# Antibody Fv mutants against a Sphingomonadaceae peptidoglycan endopeptidase

Target peptidoglycan endopeptidase: MTEIVVAARALVGVRFRLHGRDPAHGLDCIGLVALALGRTAPGGYGLRGGDPARVAAALAEAGLVAAPAQDPQPGDILLMRPGAAQLHLGVRTATGLIHADAALGRVVERPGPIPWEVIGSWRRLF

Starting Fv, numbered sequentially along each chain: VH: EVQLVQSGAEVKKPGSSVKVSCKASGGSFSRHAISWVRQAPGQGLEWMGAIAPNLAITNYAQKFQGRVTITADESTSTAYMELSSLRSEDTAVYYCARYPLYEDGFDYWGQGTLVTVSS VL: NFMLTQPHSVSESPGKTVTISCTRSSGSIRDADVQWYQQRPGSAPTTVIYENTKRPSGVPDRFSGSIDSSSNSASLTISGLKTEDEADYYCQSIDVTNSQMIFGGGTKLTVL

Predicted structure:
Amino acid sequence: MTEIVVAARALVGVRFRLHGRDPAHGLDCIGLVALALGRTAPGGYGLRGGDPARVAAALAEAGLVAAPAQDPQPGDILLMRPGAAQLHLGVRTATGLIHADAALGRVVERPGPIPWEVIGSWRRLF
Amino acid sequence: EVQLVQSGAEVKKPGSSVKVSCKASGGSFSRHAISWVRQAPGQGLEWMGAIAPNLAITNYAQKFQGRVTITADESTSTAYMELSSLRSEDTAVYYCARYPLYEDGFDYWGQGTLVTVSS
Amino acid sequence: NFMLTQPHSVSESPGKTVTISCTRSSGSIRDADVQWYQQRPGSAPTTVIYENTKRPSGVPDRFSGSIDSSSNSASLTISGLKTEDEADYYCQSIDVTNSQMIFGGGTKLTVL
Repeated sequence: MTEIVVAARALVGVRFRLHGRDPAHGLDCIGLVALALGRTAPGGYGLRGGDPARVAAALAEAGLVAAPAQDPQPGDILLMRPGAAQLHLGVRTATGLIHADAALGRVVERPGPIPWEVIGSWRRLF
Repeated sequence: EVQLVQSGAEVKKPGSSVKVSCKASGGSFSRHAISWVRQAPGQGLEWMGAIAPNLAITNYAQKFQGRVTITADESTSTAYMELSSLRSEDTAVYYCARYPLYEDGFDYWGQGTLVTVSS
Repeated sequence: NFMLTQPHSVSESPGKTVTISCTRSSGSIRDADVQWYQQRPGSAPTTVIYENTKRPSGVPDRFSGSIDSSSNSASLTISGLKTEDEADYYCQSIDVTNSQMIFGGGTKLTVL
């Protein structure tokens, strides 16, 4: 189990909060991924109408490299497209996905197939 | 005051589909989650799924995966629940409930929509 | 998924206090907040407790919620019972390891 998965799993149950970056007050998907990577999330980062290239640049700056779709691994950071104008981030696990689930209002582990189109994934090699 | 107003009662045949609407009045859906919950006659509440429309995030109850589709139209502040391949045990009152995402808050419930599935 | 177990029915006299339990079968009751809903006959549910202990505006302070980690349960307490409190009561939480919303089976409160 990678350090990223361990960190994300420790956040399961934390309240969802739109624009949330602090587990005591709540997390959105950006806040979850930043904490799983041990980093501070940038403020003002919007996923509605968001630019995948900006997300990729932020993940590269965090030291992650693009991961091949044919070789999924626990700890990969997934960029997903749940709707035409919407981006979403999560952490791949052995059984599915840990993500900040706005529909349930909590950070959750979601077993099974990834439910949305995956438009990119990133991996920390160290 | 926020009210959730649902579409009217429906009578459906087995094998067909139903689509129930839930419209917010006095507010918008843009910063909320919408859950769908049903109640068969004389029975308890059963969760069907939820959507966060602004984020396009959906989640479905395991029992209904593959039969339920939950959508929303932010421009009309309306959420929809579609249940396919109906059978008699799908006869129930279907409720929507709205929960805020950016502040402390609680669910507001719609009035319910009776769906009767009979030959 | 875990279950939330409630007594099927409880009864008590007007003016007295009743407590309705909601016991989680696996994992911790503290993994996610517990909500409580009141449903009078023929009506939609309404929220009486959210986030374990909080009351929506308009819900009397004689309704209170609590969590007990040692028994792995939540409780709804209604003091000063009134005949208008006669209803079905449901607890609800989230199974955060399976991404599922879970309702208790419901408790019929009779005020005698």

All structures and outcomes here are computational predictions, untested by experiment.

## Heavy Ala52→Tyr

In the starting design, heavy Ala52 of CDR-H2 rests against target Ala102. With tyrosine there, predicted affinity falls sharply. The mutant cannot be placed reliably on the target, probably because a site that fits a methyl group has no room for a ring.

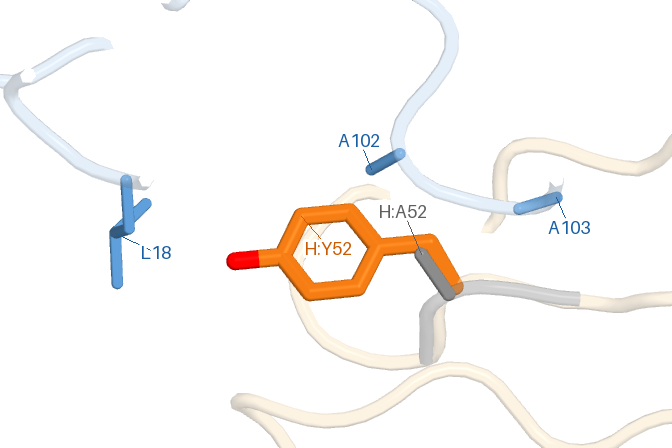
Heavy Ala52→Tyr overlaid on the earlier pose, with the old side chain gray, the new one orange, and target Leu18, Ala102 and Ala103 blue. Here and below, any dashes link polar atoms that lie close in one sampled model; the description keeps to bonds found in a majority of the models.

## Heavy Ile57→Phe

Heavy Ile57, also in CDR-H2, lies against target Pro82, His88 and Trp116. The phenylalanine mutant ranks far lower, so the starting design remains the current lead. No dependable binding mode emerges, suggesting that this patch cannot take a larger, rigid ring.

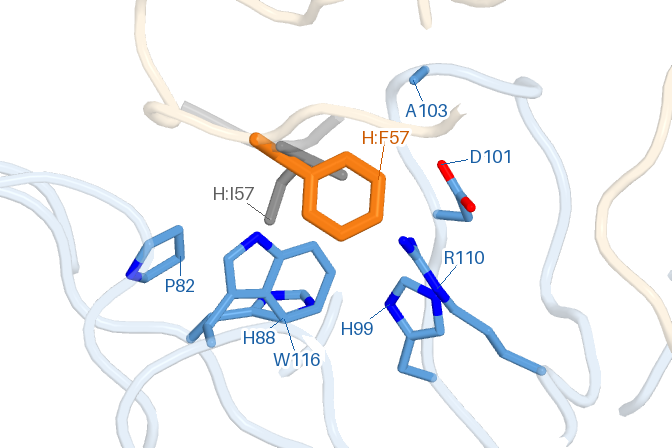
Heavy Ile57→Phe overlaid on the earlier pose, near target Pro82, His88 and Trp116.

## Heavy Asn54→His / light Val96→Thr

Heavy Asn54 in CDR-H2 hydrogen-bonds to target Arg48. Light Val96 in CDR-L3 touches target Val12, Gly13, Arg106 and Val108 and pairs with the Glu109 backbone. Predicted binding is stronger, and this mutant becomes the current lead.

The histidine lies against target Arg48 and hydrogen-bonds to it through both side chain and backbone. The threonine keeps only the Val108 contact and the backbone pairing. Closer engagement of Arg48 may explain the gain, but the mutations are not tested separately.

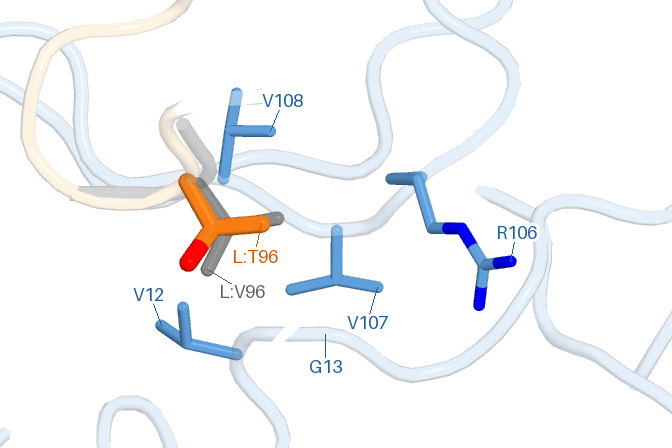
Light Val96→Thr with target Val12, Gly13, Arg106 and Val108.

## Heavy Ser30→Met / light Ser99→Ile

Heavy Ser30 in CDR-H1 has no lasting target contact, while light Ser99 in CDR-L3 touches target Val108 and Arg110 and hydrogen-bonds to the Glu109 backbone. By the model, this mutant is far less likely to bind. Its placement is uncertain. Exchanging a bonded hydroxyl for a bulky hydrocarbon at light 99 is the likelier cause, though the methionine may contribute.

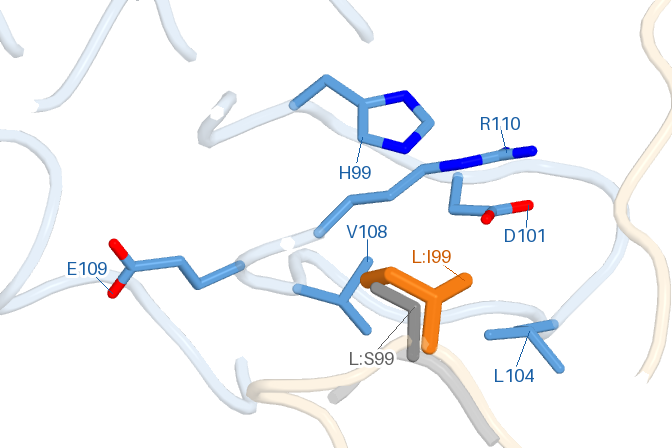
Light Ser99→Ile overlaid on the earlier pose, near target Val108, Glu109 and Arg110.

## Heavy His54→Glu

Heavy His54 contacts and hydrogen-bonds to target Arg48. Predicted affinity rises sharply with glutamate, making this mutant the current lead.

The backbone of heavy Glu54 now bonds to target Gln86, and heavy Leu55 gains contact with target Leu47. A negative charge may suit this arginine-rich surface, but the glutamate forms no salt bridge in the model, and the contacts do not explain the size of the gain.

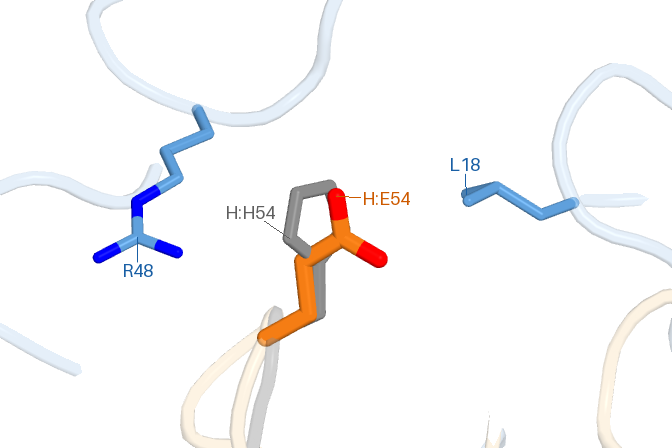
Heavy His54→Glu with target Leu18 and Arg48.

## Heavy Ala50→Gly / light Thr97→Leu

Heavy Ala50 in CDR-H2 sits against target Ala103, and light Thr97 in CDR-L3 grazes target Glu109 and Pro111. Predicted affinity is essentially unchanged, and neither mutation is kept. Glycine loosens the Ala103 contact, while leucine only skims target Val12, Glu109 and Pro111. Both effects may be small, or they may cancel.

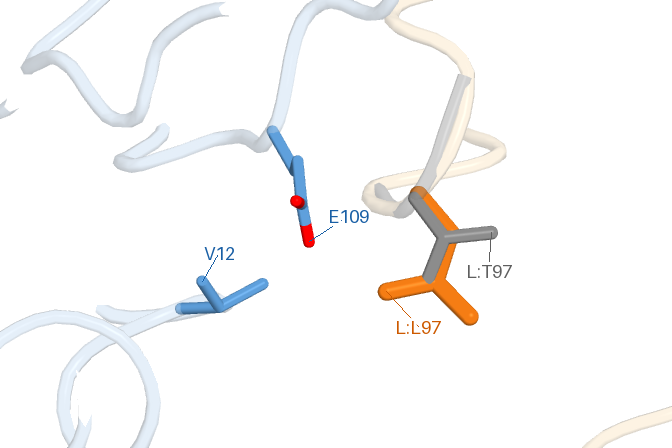
Light Thr97→Leu with target Val12 and Glu109.

## Heavy Tyr99→Arg

Heavy Tyr99 in CDR-H3 hydrogen-bonds to the backbone of target Ala103. The arginine mutant ranks higher and takes over as the current lead.

Arginine bonds to the backbones of both target Ala102 and Ala103, plausibly because its guanidinium group can donate to neighbouring carbonyls. Other contacts shift and may also matter. Heavy Asp104 gains a salt bridge to target Arg106, heavy Arg31 reaches target Leu18, and heavy Tyr102 trades Leu18 for target Arg17. Heavy Leu55 and Leu101 lose contact with target Leu47 and Phe16, respectively.

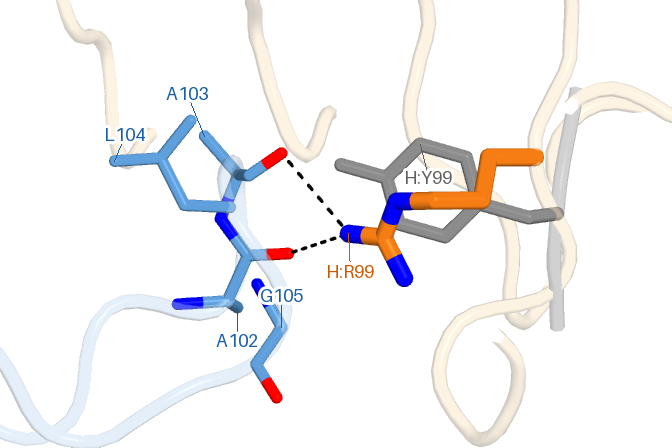
Heavy Tyr99→Arg with target Ala102, Ala103, Leu104 and Gly105.

## Light Ile94→Trp

Light Ile94 in CDR-L3 makes a hydrophobic contact with target Leu104. Tryptophan gives much weaker predicted binding. No reliable complex is obtained, probably because the indole crowds a leucine already surrounded by heavy Trp47, heavy Asn59 and light Met101.

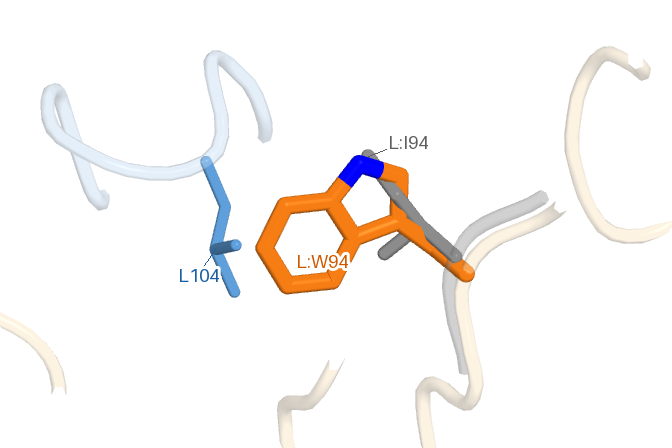
Light Ile94→Trp overlaid on the earlier pose, beside target Leu104.

## Heavy Leu55→Phe

Heavy Leu55 in CDR-H2 covers target Phe16 and Leu18. The phenylalanine mutant ranks about level with the current lead and is not retained. The ring keeps both contacts and adds target Ala102. Nearby, heavy Tyr102 bonds to the target Leu18 backbone while heavy Arg31 loses that residue, so gains and losses may balance.

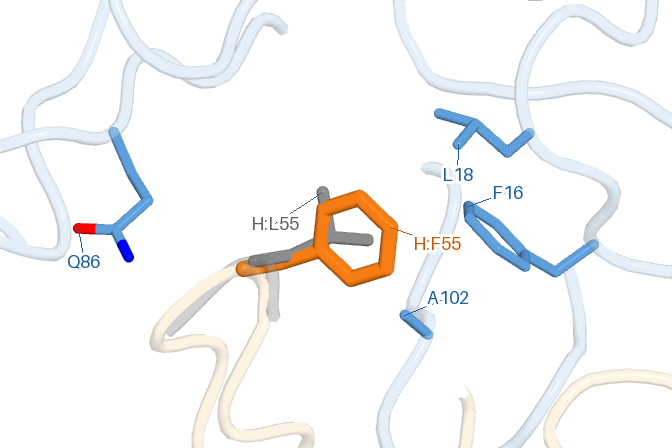
Heavy Leu55→Phe with target Phe16, Leu18 and Ala102.

## Light Thr97→Ser

Light Thr97 makes only glancing contact with target Glu109 and Pro111. Serine leaves predicted affinity about the same, and the threonine stays. The same faint contacts persist, so the lost methyl group appears to contribute little.

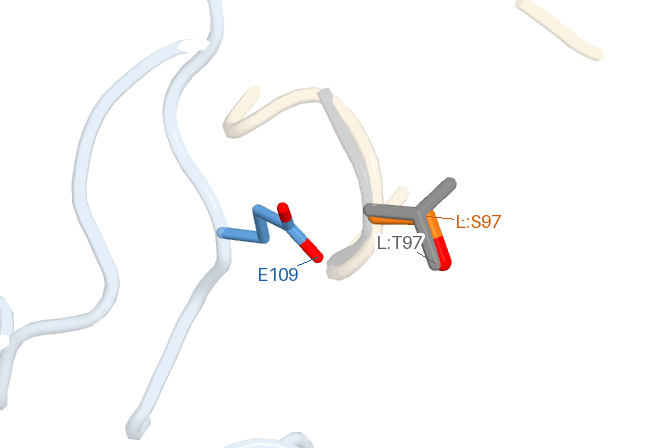
Light Thr97→Ser beside target Glu109.

## Light Thr96→Ser

In the current lead, light Thr96 touches target Gly13 and Val108 and pairs with the Glu109 backbone. Predicted binding is comparable with serine, which is not adopted. The backbone pairing survives, but the packing goes, as do the hydrogen bonds from light Ser99 to target Glu109. A new bond from heavy Tyr102 to the target Leu18 backbone may compensate.

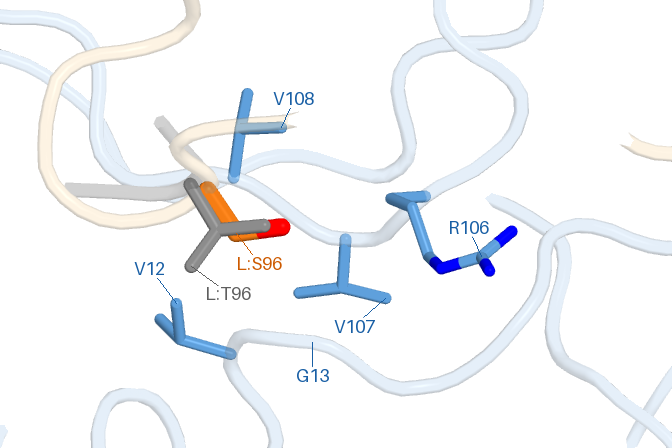
Light Thr96→Ser with target Val12, Gly13 and Val108.

## Heavy Ile51→Phe / heavy Ile57→Leu

In CDR-H2, heavy Ile51 brushes target Ala103, while heavy Ile57 meets target Pro82, His88 and Trp116. The ranking hardly moves, and the current lead stands. The phenylalanine stays peripheral, leucine keeps the whole patch and adds target Ala102, and heavy Glu54 loses its bond to target Gln86. Heavy 57 seems to tolerate an aliphatic side chain of similar size better than a ring.

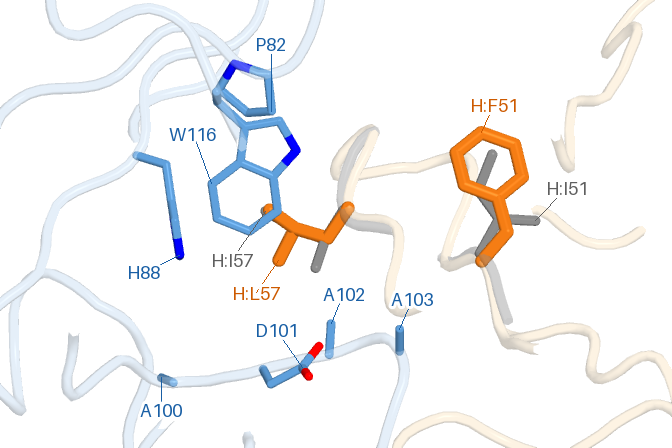
Heavy Ile51→Phe / heavy Ile57→Leu with target Pro82, His88, Ala102, Ala103 and Trp116.

## Heavy Ile51→Leu

Heavy Ile51, in marginal contact with target Ala103, is now mutated alone. By the model, the mutant is about as likely to bind, and it is set aside. Leucine is equally marginal, consistent with a side chain that has little role at the interface.

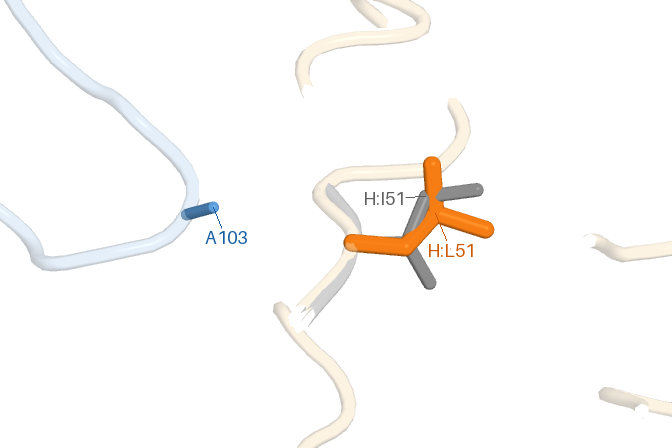
Heavy Ile51→Leu beside target Ala103.

## Light Asn98→Pro

Light Asn98 in CDR-L3 skims target Glu109 and Pro111. Predicted affinity holds steady, so the asparagine remains. Proline settles against target Pro111 and heavy Asn59 reaches target Arg110. Light Ser99, however, loses its Arg110 contact and its side-chain bond to target Glu109, perhaps offsetting those gains.

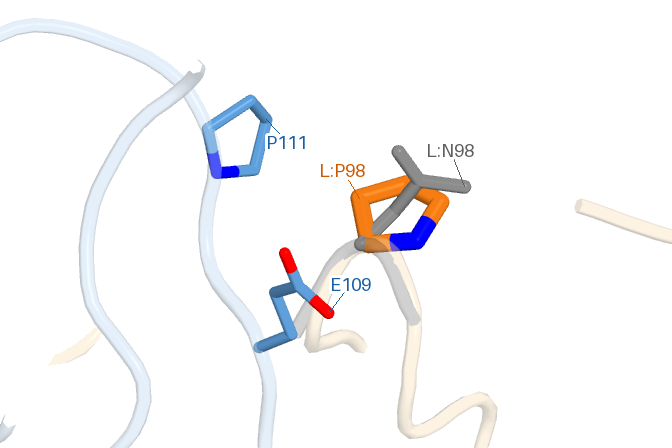
Light Asn98→Pro with target Glu109 and Pro111.

## Light Asp33→Glu

Light Asp33 in CDR-L1 forms salt bridges with target Arg15 and Arg106. The glutamate mutant ranks similarly and is not carried forward. It bridges only to Arg15, which may suffice because heavy Asp104 also pairs with target Arg106.

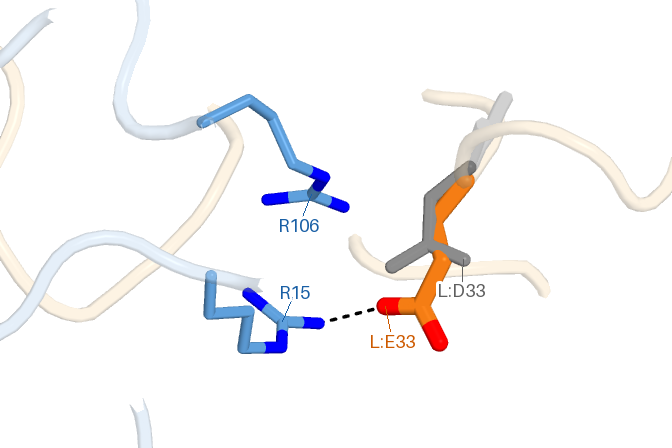
Light Asp33→Glu with target Arg15 and Arg106.

## Heavy Leu101→His / heavy Asp104→Lys

In CDR-H3, heavy Leu101 contacts target Ala102, and heavy Asp104 forms salt bridges with target Arg15 and Arg106. Predicted affinity is lower than for the current lead. Histidine merely grazes target Phe16, and lysine finds no stable partner. Reversing the charge beside the arginines is a likely cause, but its effect cannot be separated from the loss of the leucine.

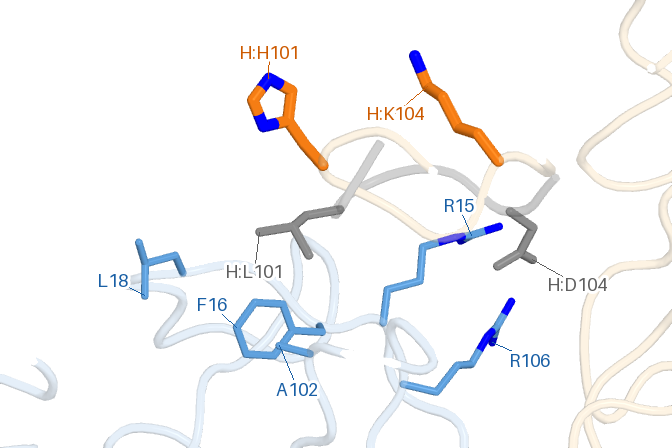
Heavy Leu101→His / heavy Asp104→Lys with target Arg15, Phe16, Ala102 and Arg106.

## Heavy Ala50→Leu

Heavy Ala50 lies directly against target Ala103. With leucine, predicted binding is far weaker. The model finds no convincing complex. Since glycine is tolerated here in a double mutant, excess bulk is the probable reason.

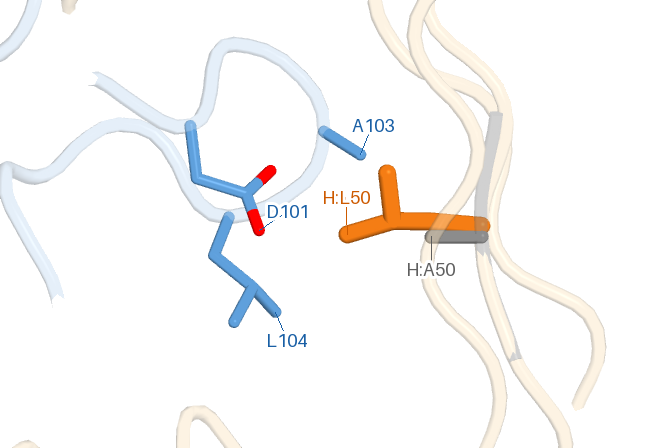
Heavy Ala50→Leu overlaid on the earlier pose, near target Asp101, Ala103 and Leu104.

## Heavy Asn54→Glu / heavy Tyr99→Arg / light Val96→Thr

The best design overall carries these three mutations, and its predicted affinity is far higher than that of the starting Fv. Its interface is modelled with confidence.

Final Fv: VH: EVQLVQSGAEVKKPGSSVKVSCKASGGSFSRHAISWVRQAPGQGLEWMGAIAPELAITNYAQKFQGRVTITADESTSTAYMELSSLRSEDTAVYYCARRPLYEDGFDYWGQGTLVTVSS VL: NFMLTQPHSVSESPGKTVTISCTRSSGSIRDADVQWYQQRPGSAPTTVIYENTKRPSGVPDRFSGSIDSSSNSASLTISGLKTEDEADYYCQSIDTTNSQMIFGGGTKLTVL

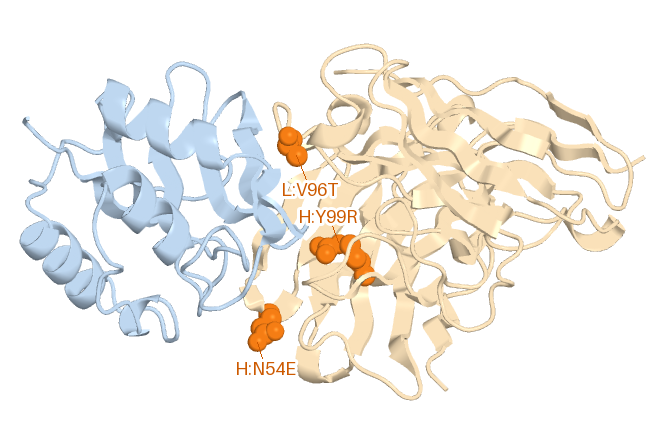
The whole final complex, with the target pale blue, the binder pale orange and side chains that differ from the start as orange spheres.

The predictions favor a close fit around the target's Ala102–Leu104 loop. This means small residues at heavy 50 and 52, isoleucine at light 94, and arginine at heavy 99 to hydrogen-bond with the loop's backbone. Glutamate ranks best of the residues tried at heavy 54, although the reason is unclear.

Around that core, they favor isoleucine or leucine at heavy 57 against target Pro82, His88 and Trp116, and a hydrophobic residue at heavy 55 over target Phe16 and Leu18. Acidic residues at light 33 and heavy 104 suit target Arg15 and Arg106, while small hydroxyl-bearing residues at light 96 and 99 fit along the target's Val108–Arg110 strand. Heavy 51 and light 97 and 98 accept the mutations tried without benefit.

The predictions argue most clearly against added bulk at heavy 50, 52 and 57 and light 94. On the less certain evidence of double mutants, they also disfavor a bulky hydrophobic residue at light 99 and a positive charge at heavy 104.